Editing a nanobody against a DUF309 domain-containing protein

The target, a DUF309 domain-containing protein: MNPEAKQENLRRGLELFNQRRFFDCHEALEAIWLEESESEKPFYQGLIQVAAGFHQLLEKRNPKGALSLVGAGAEKLRRYPPDSHGLDVAGLLRALEPWLAHLAAHGPTDDPPLPLLRPSR

The starting nanobody, numbered sequentially along its chain: EVQLVESGGGLVQPGRSLTLSCAASGFIVFNYEMGWYRQAPGKQRELVAAIFLFRTKYADSVKGRFTISRDNAKNSIYLQMNSLRPEDTALYYCAADLDGSGVYKYWGQGTQVTVSS

Predicted starting complex, target first:
Amino acid sequence: MNPEAKQENLRRGLELFNQRRFFDCHEALEAIWLEESESEKPFYQGLIQVAAGFHQLLEKRNPKGALSLVGAGAEKLRRYPPDSHGLDVAGLLRALEPWLAHLAAHGPTDDPPLPLLRPSR
Amino acid sequence: EVQLVESGGGLVQPGRSLTLSCAASGFIVFNYEMGWYRQAPGKQRELVAAIFLFRTKYADSVKGRFTISRDNAKNSIYLQMNSLRPEDTALYYCAADLDGSGVYKYWGQGTQVTVSS
């Protein structure tokens, strides 16, 4: 994938994530992931897994699947710098922590705020 | 401990069907790319089918005849093999990419499929 197409898919994925269009988000990121190098594939798979997790939660009403996917995605994202690819990965991970605790507790507590995926600056 | 255990192989006649199963432990199959590979005697191991989230892919030689599927409740993947041919004869392996790198590092011991008159 040429750099311009990769940049466009990343921009689109970020927009779709923040619009809560998580299924469409994972498709945009998969276009990058399919052609990505061995060292960078886990980063995009991590983002895909977070998006797929919220899709499972919100569209499929599957909190067990959501916990599993968001957890796996967060684990991959923690391997990378906090500003990887110009994204605020640290901010995303901080927003995911209360969600992981919330989903694991099975409790009737209020949902945390949905995460945002922002540029690092 | 990660383990992958294949089952369902056997001797079948050409044109018949067979279902392979792979039970996984130590990880959740839904989270990771899983694949079926096969190796015929004297041949290199080749990808047959793979599944990740909502995406599947197949080797050209099996498209339309084989179907990979996943059962999250049983933490298992399956390979439905229809219209079997003698050239499908091989040792079939279940494999997993837990690292997300595209490199499969976890393998089962394999289950033999033999298609013969």

All structures and binding outcomes here are computed predictions, not measurements.

Does glutamate in place of the binder's Gly100, in CDR3, help or hurt binding?

Prediction: It hurts. Gly100 grazes the target's Lys41, Pro42, Gln45 and Lys76, and with glutamate the binder cannot be placed reliably. There may be little room for a side chain.

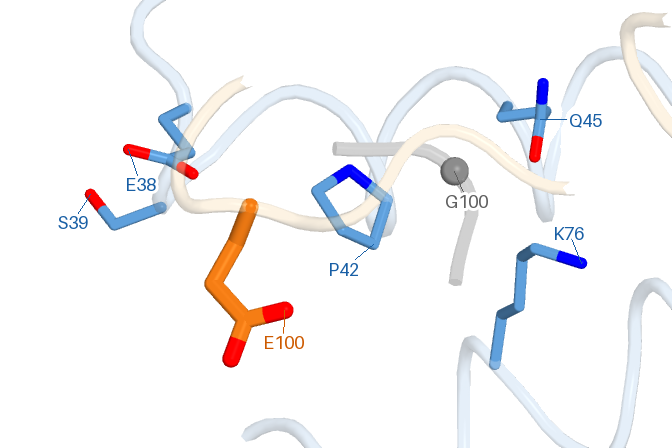
Glutamate (orange) in place of Gly100 (gray), overlaid on the earlier pose, with target Glu38, Ser39, Pro42, Gln45 and Lys76 (blue). Here and below, any dashes link polar atoms that lie close in one sampled model; only those that persist from model to model count as bonds in the text.

What does isoleucine in place of Phe54, in CDR2, do to the strength of the complex?

Prediction: It weakens it. Phe54 rests against the target's Phe23 and His26, whereas the isoleucine design has an uncertain pose. A branched aliphatic group probably fits these rings less well.

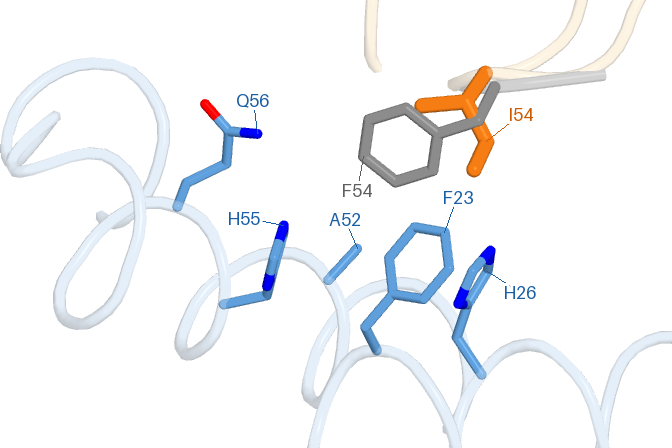
Isoleucine in place of Phe54, overlaid on the earlier pose, with target Phe23, His26 and His55.

What do valine in place of Ile28 (CDR1) and phenylalanine in place of Tyr104 (CDR3) do to binding?

Prediction: They enhance it. Residue 28 only brushes target Ser68, and residue 104 has no lasting contact, before or after. Elsewhere, binder Phe52 gains packing against target Ile48, and binder Phe54 against target His55. Neither edit can be credited alone. Both enter the parent sequence, on which the next edit is made.

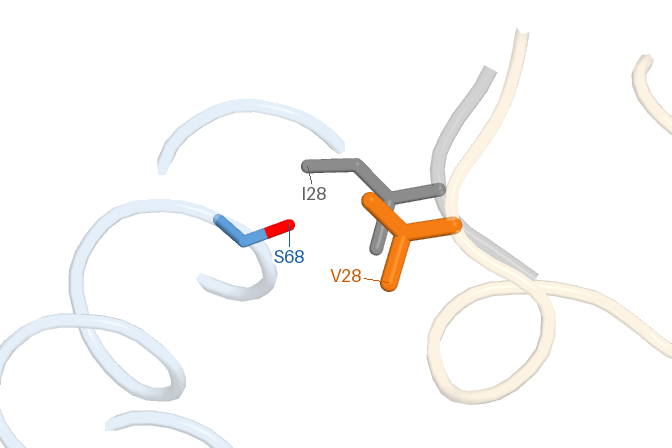
Valine in place of Ile28, with target Ser68.

How is binding affected by phenylalanine in place of Asn31, in CDR1?

Prediction: Very negatively. Asn31 hydrogen-bonds to target Ser68 and, through its backbone, to Gln49. With phenylalanine no dependable pose emerges, suggesting that a bulky ring does not suit this polar spot.

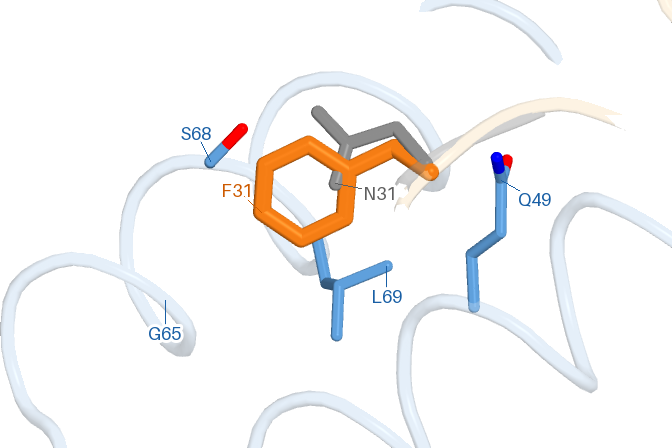
Phenylalanine in place of Asn31, overlaid on the earlier pose, with target Gln49, Ser68 and Leu69.

Do aspartates in place of Asn31 and of CDR3's Ser101 help or hurt binding?

Prediction: They hurt badly. In the parent sequence, Asn31 makes its hydrogen bonds and Ser101 skims the target's Glu38, Lys41 and Pro42; the new design's placement is unclear. Losing the amide or bringing negative charge near Glu38 could each be responsible.

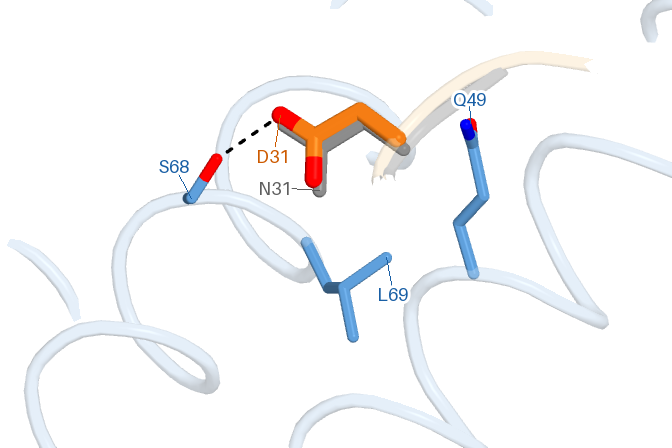
Aspartate in place of Asn31, with target Gln49, Ser68 and Leu69.

What does leucine in place of Phe30, in CDR1, do to the strength of the complex?

Prediction: It weakens it. Phe30 lies against the target's Gln56 and Leu69, while leucine hardly reaches Leu69. Binder Phe52 also loses its packing with target Trp33. The larger ring seems to cover this patch better.

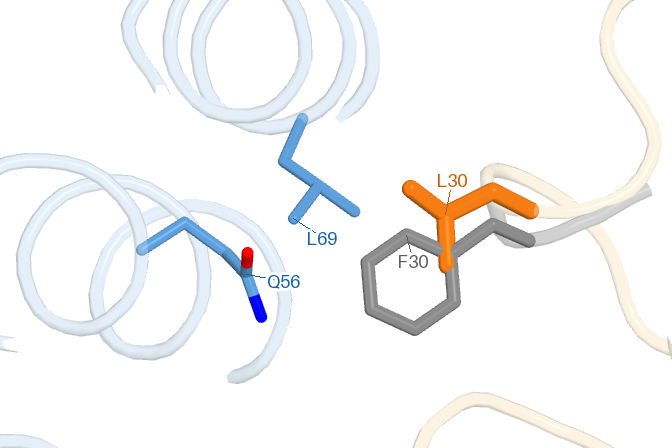
Leucine in place of Phe30, with target Gln56 and Leu69.

What does leucine in place of Phe52, in CDR2, do to binding?

Prediction: It impairs binding severely. Phe52 nestles among the target's Trp33, Gln45 and Ile48, and leucine leaves the pose in doubt. Hydrophobicity alone apparently cannot replace the broad aromatic face.

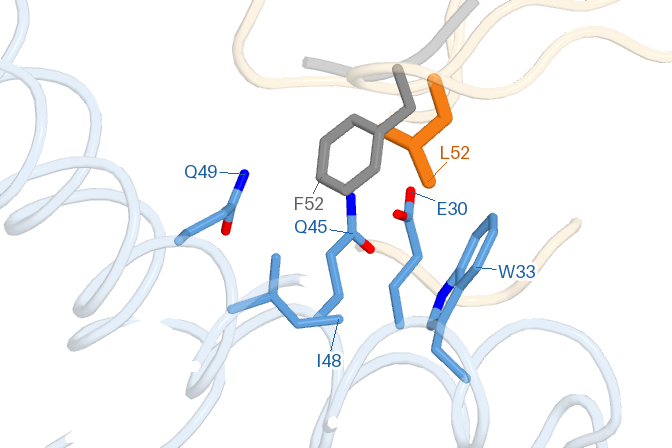
Leucine in place of Phe52, with target Trp33, Gln45 and Ile48.

How is binding affected by methionine in place of Gly100?

Prediction: Very negatively. Glycine's light contacts, now including target Trp33, give way to an unreliable pose. With both a charged and a nonpolar replacement faring worse, the loop probably needs glycine's smallness or backbone freedom.

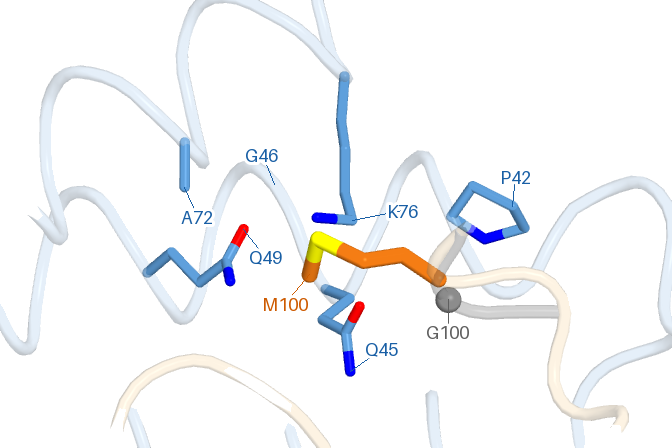
Methionine in place of Gly100, overlaid on the earlier pose, with target Pro42, Gln45 and Lys76.

Does lysine in place of Ser101 help or hurt binding?

Prediction: It helps. Lysine packs against the target's Glu38 and Pro42, which serine only skims. Its length and positive charge plausibly suit the glutamate, although no salt bridge appears. Lys101 joins the parent sequence.

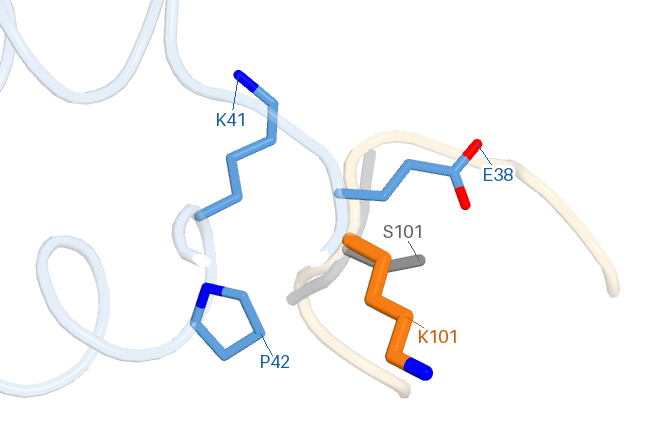
Lysine in place of Ser101, with target Glu38, Lys41 and Pro42.

What does histidine in place of Phe54 do to the strength of the complex?

Prediction: It weakens it greatly. Phenylalanine sits against the target's Phe23, His26 and His55, but histidine yields no trustworthy pose. A smaller, more polar ring seems a poor substitute in this aromatic cluster.

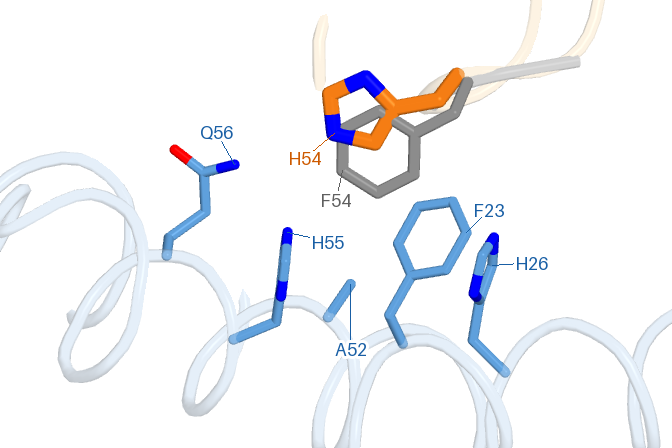
Histidine in place of Phe54, overlaid on the earlier pose, with target Phe23, His26 and His55.

What does glutamine in place of Asp99, in CDR3, do to binding?

Prediction: It impairs binding. Both residues hydrogen-bond through their backbone to target Arg79, so the contacts do not explain the difference.

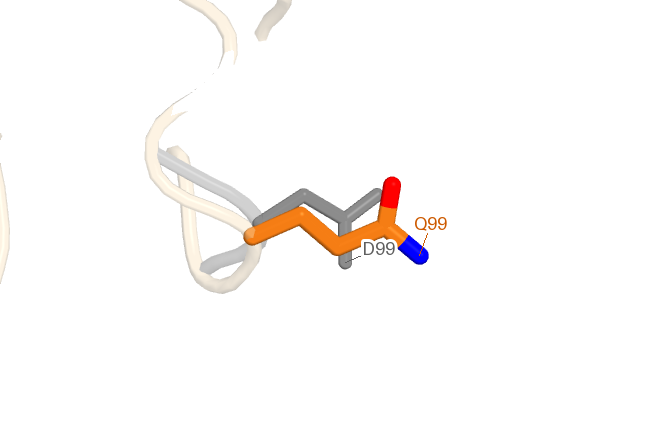
Glutamine in place of Asp99, with no target residue near enough to draw.

How is binding affected by arginine in place of Gly102, in CDR3?

Prediction: Very positively. Glycine merely brushes target Lys41, while arginine lies against Trp33, Leu34 and Lys41, probably covering surface that was left bare. Binder Asn31 adds a hydrogen bond to the backbone of target Ser68 and packing with Leu69. The binder's backbone also gains a hydrogen bond from Leu98 to target Lys76 and loses the one from Asp99 to target Arg79. Arg102 joins the parent sequence.

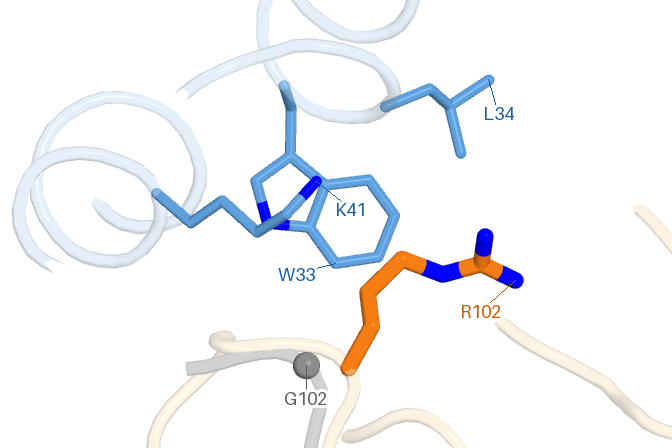
Arginine in place of Gly102, with target Trp33, Leu34 and Lys41.

Do tyrosine in place of Phe54 and glycine in place of Arg102 help or hurt binding?

Prediction: They hurt badly. Tyrosine keeps the ring's contacts and adds a hydrogen bond to target Gln56, but glycine gives up arginine's packing. Backbone hydrogen bonds from binder Leu98 and Gly100 to target Lys76 and Trp33 vanish, while that of Asp99 returns. Removing arginine likely accounts for much of the loss; tyrosine's own effect is unknown.

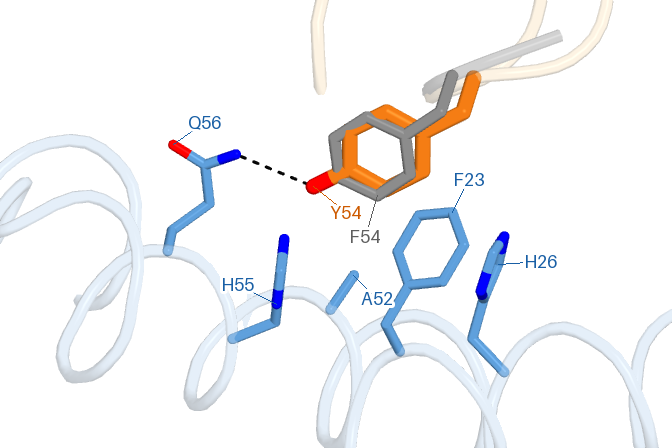
Tyrosine in place of Phe54, with target Phe23, His26, His55 and Gln56.

What does glutamate in place of Arg102 do to the strength of the complex?

Prediction: It weakens it greatly. Arginine's packing with target Trp33, Leu34 and Lys41 gives way to an uncertain placement. A shorter, negative side chain is probably a poorer partner for the tryptophan ring.

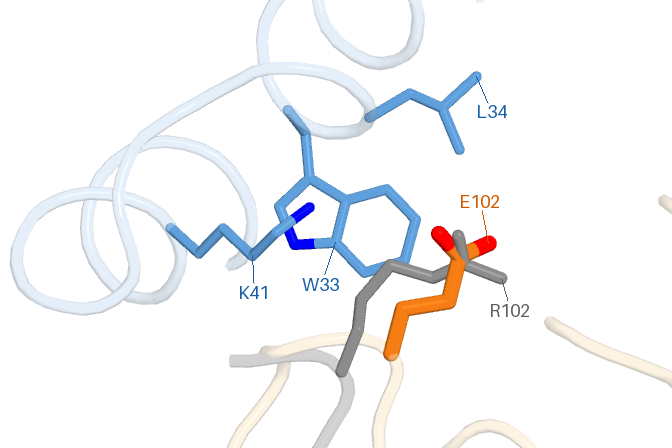
Glutamate in place of Arg102, with target Trp33, Leu34 and Lys41.

What do aspartate in place of Lys101 and glycine in place of Arg102 do to binding?

Prediction: They impair it severely. The side chains covering target Trp33, Leu34, Glu38, Lys41 and Pro42 are gone, and no reliable pose remains. Repulsion from Glu38 may add to the cost of losing arginine, but aspartate is not tested alone.

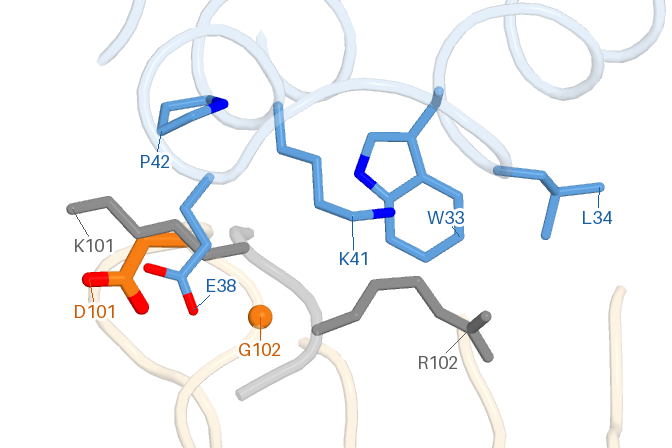
Aspartate in place of Lys101 and glycine in place of Arg102, with target Trp33, Leu34, Glu38, Lys41 and Pro42.

How is binding affected by leucine in place of Asn31?

Prediction: Very negatively. Asn31 hydrogen-bonds to target Gln49 and Ser68 and fits against Leu69 and Ala72, whereas the leucine design cannot be positioned with confidence. Leucine is similar in size, so the neutral amide seems to be what matters, in keeping with the phenylalanine and aspartate designs.

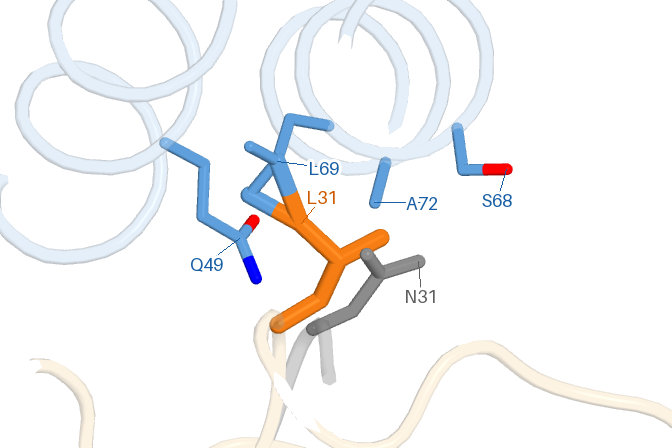
Leucine in place of Asn31, with target Gln49, Ser68, Leu69 and Ala72.

Does tyrosine in place of Lys101 help or hurt binding?

Prediction: It hurts badly. Tyrosine still meets target Glu38 and Pro42, though binder Asn31 loses its hydrogen bond to the backbone of target Ser68. The local packing does not explain so large a drop; the missing positive charge may contribute.

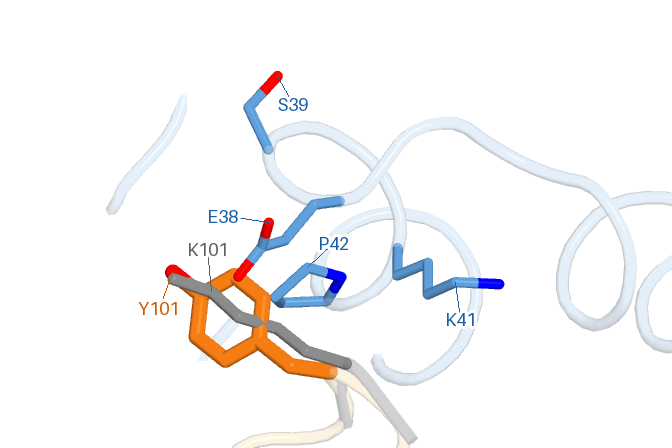
Tyrosine in place of Lys101, with target Glu38, Ser39, Lys41 and Pro42.

The best design overall carries Val28, Lys101, Arg102 and Phe104, and is predicted to bind far better than the starting nanobody, with a confidently modelled interface: EVQLVESGGGLVQPGRSLTLSCAASGFVVFNYEMGWYRQAPGKQRELVAAIFLFRTKYADSVKGRFTISRDNAKNSIYLQMNSLRPEDTALYYCAADLDGKRVFKYWGQGTQVTVSS

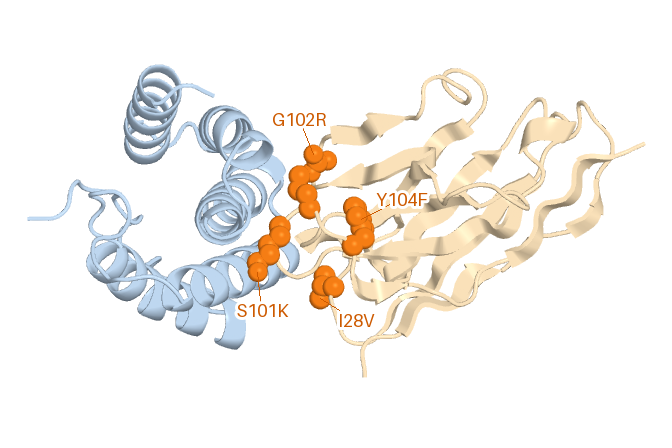
The final complex, with the target pale blue, the binder pale orange and the side chains that differ from the start as orange spheres.

Against this largely helical site, the predictions favor phenylalanine at three binder positions: 30 against target Gln56 and Leu69, 52 against Trp33, Gln45 and Ile48, and 54 against Phe23, His26 and His55. They also favor asparagine at 31, hydrogen-bonded to target Gln49 and Ser68. Binder Leu53 contacts target Ala52 and Leu69, and binder Arg55 forms salt bridges with target Glu27 and Glu30, though neither position is varied.

In CDR3, the predictions favor glycine at 100 followed by long, positive side chains: lysine at 101 beside target Glu38, and arginine at 102 against target Trp33 and Leu34. They disfavor aliphatic substitutes for the three interface rings, histidine at 54, hydrophobic residues at 31, glutamine at 99, added bulk at 100, tyrosine at 101 and the loss of Arg102. Every design that introduces an acidic residue, at 31 or from 100 to 102, is predicted to bind less well.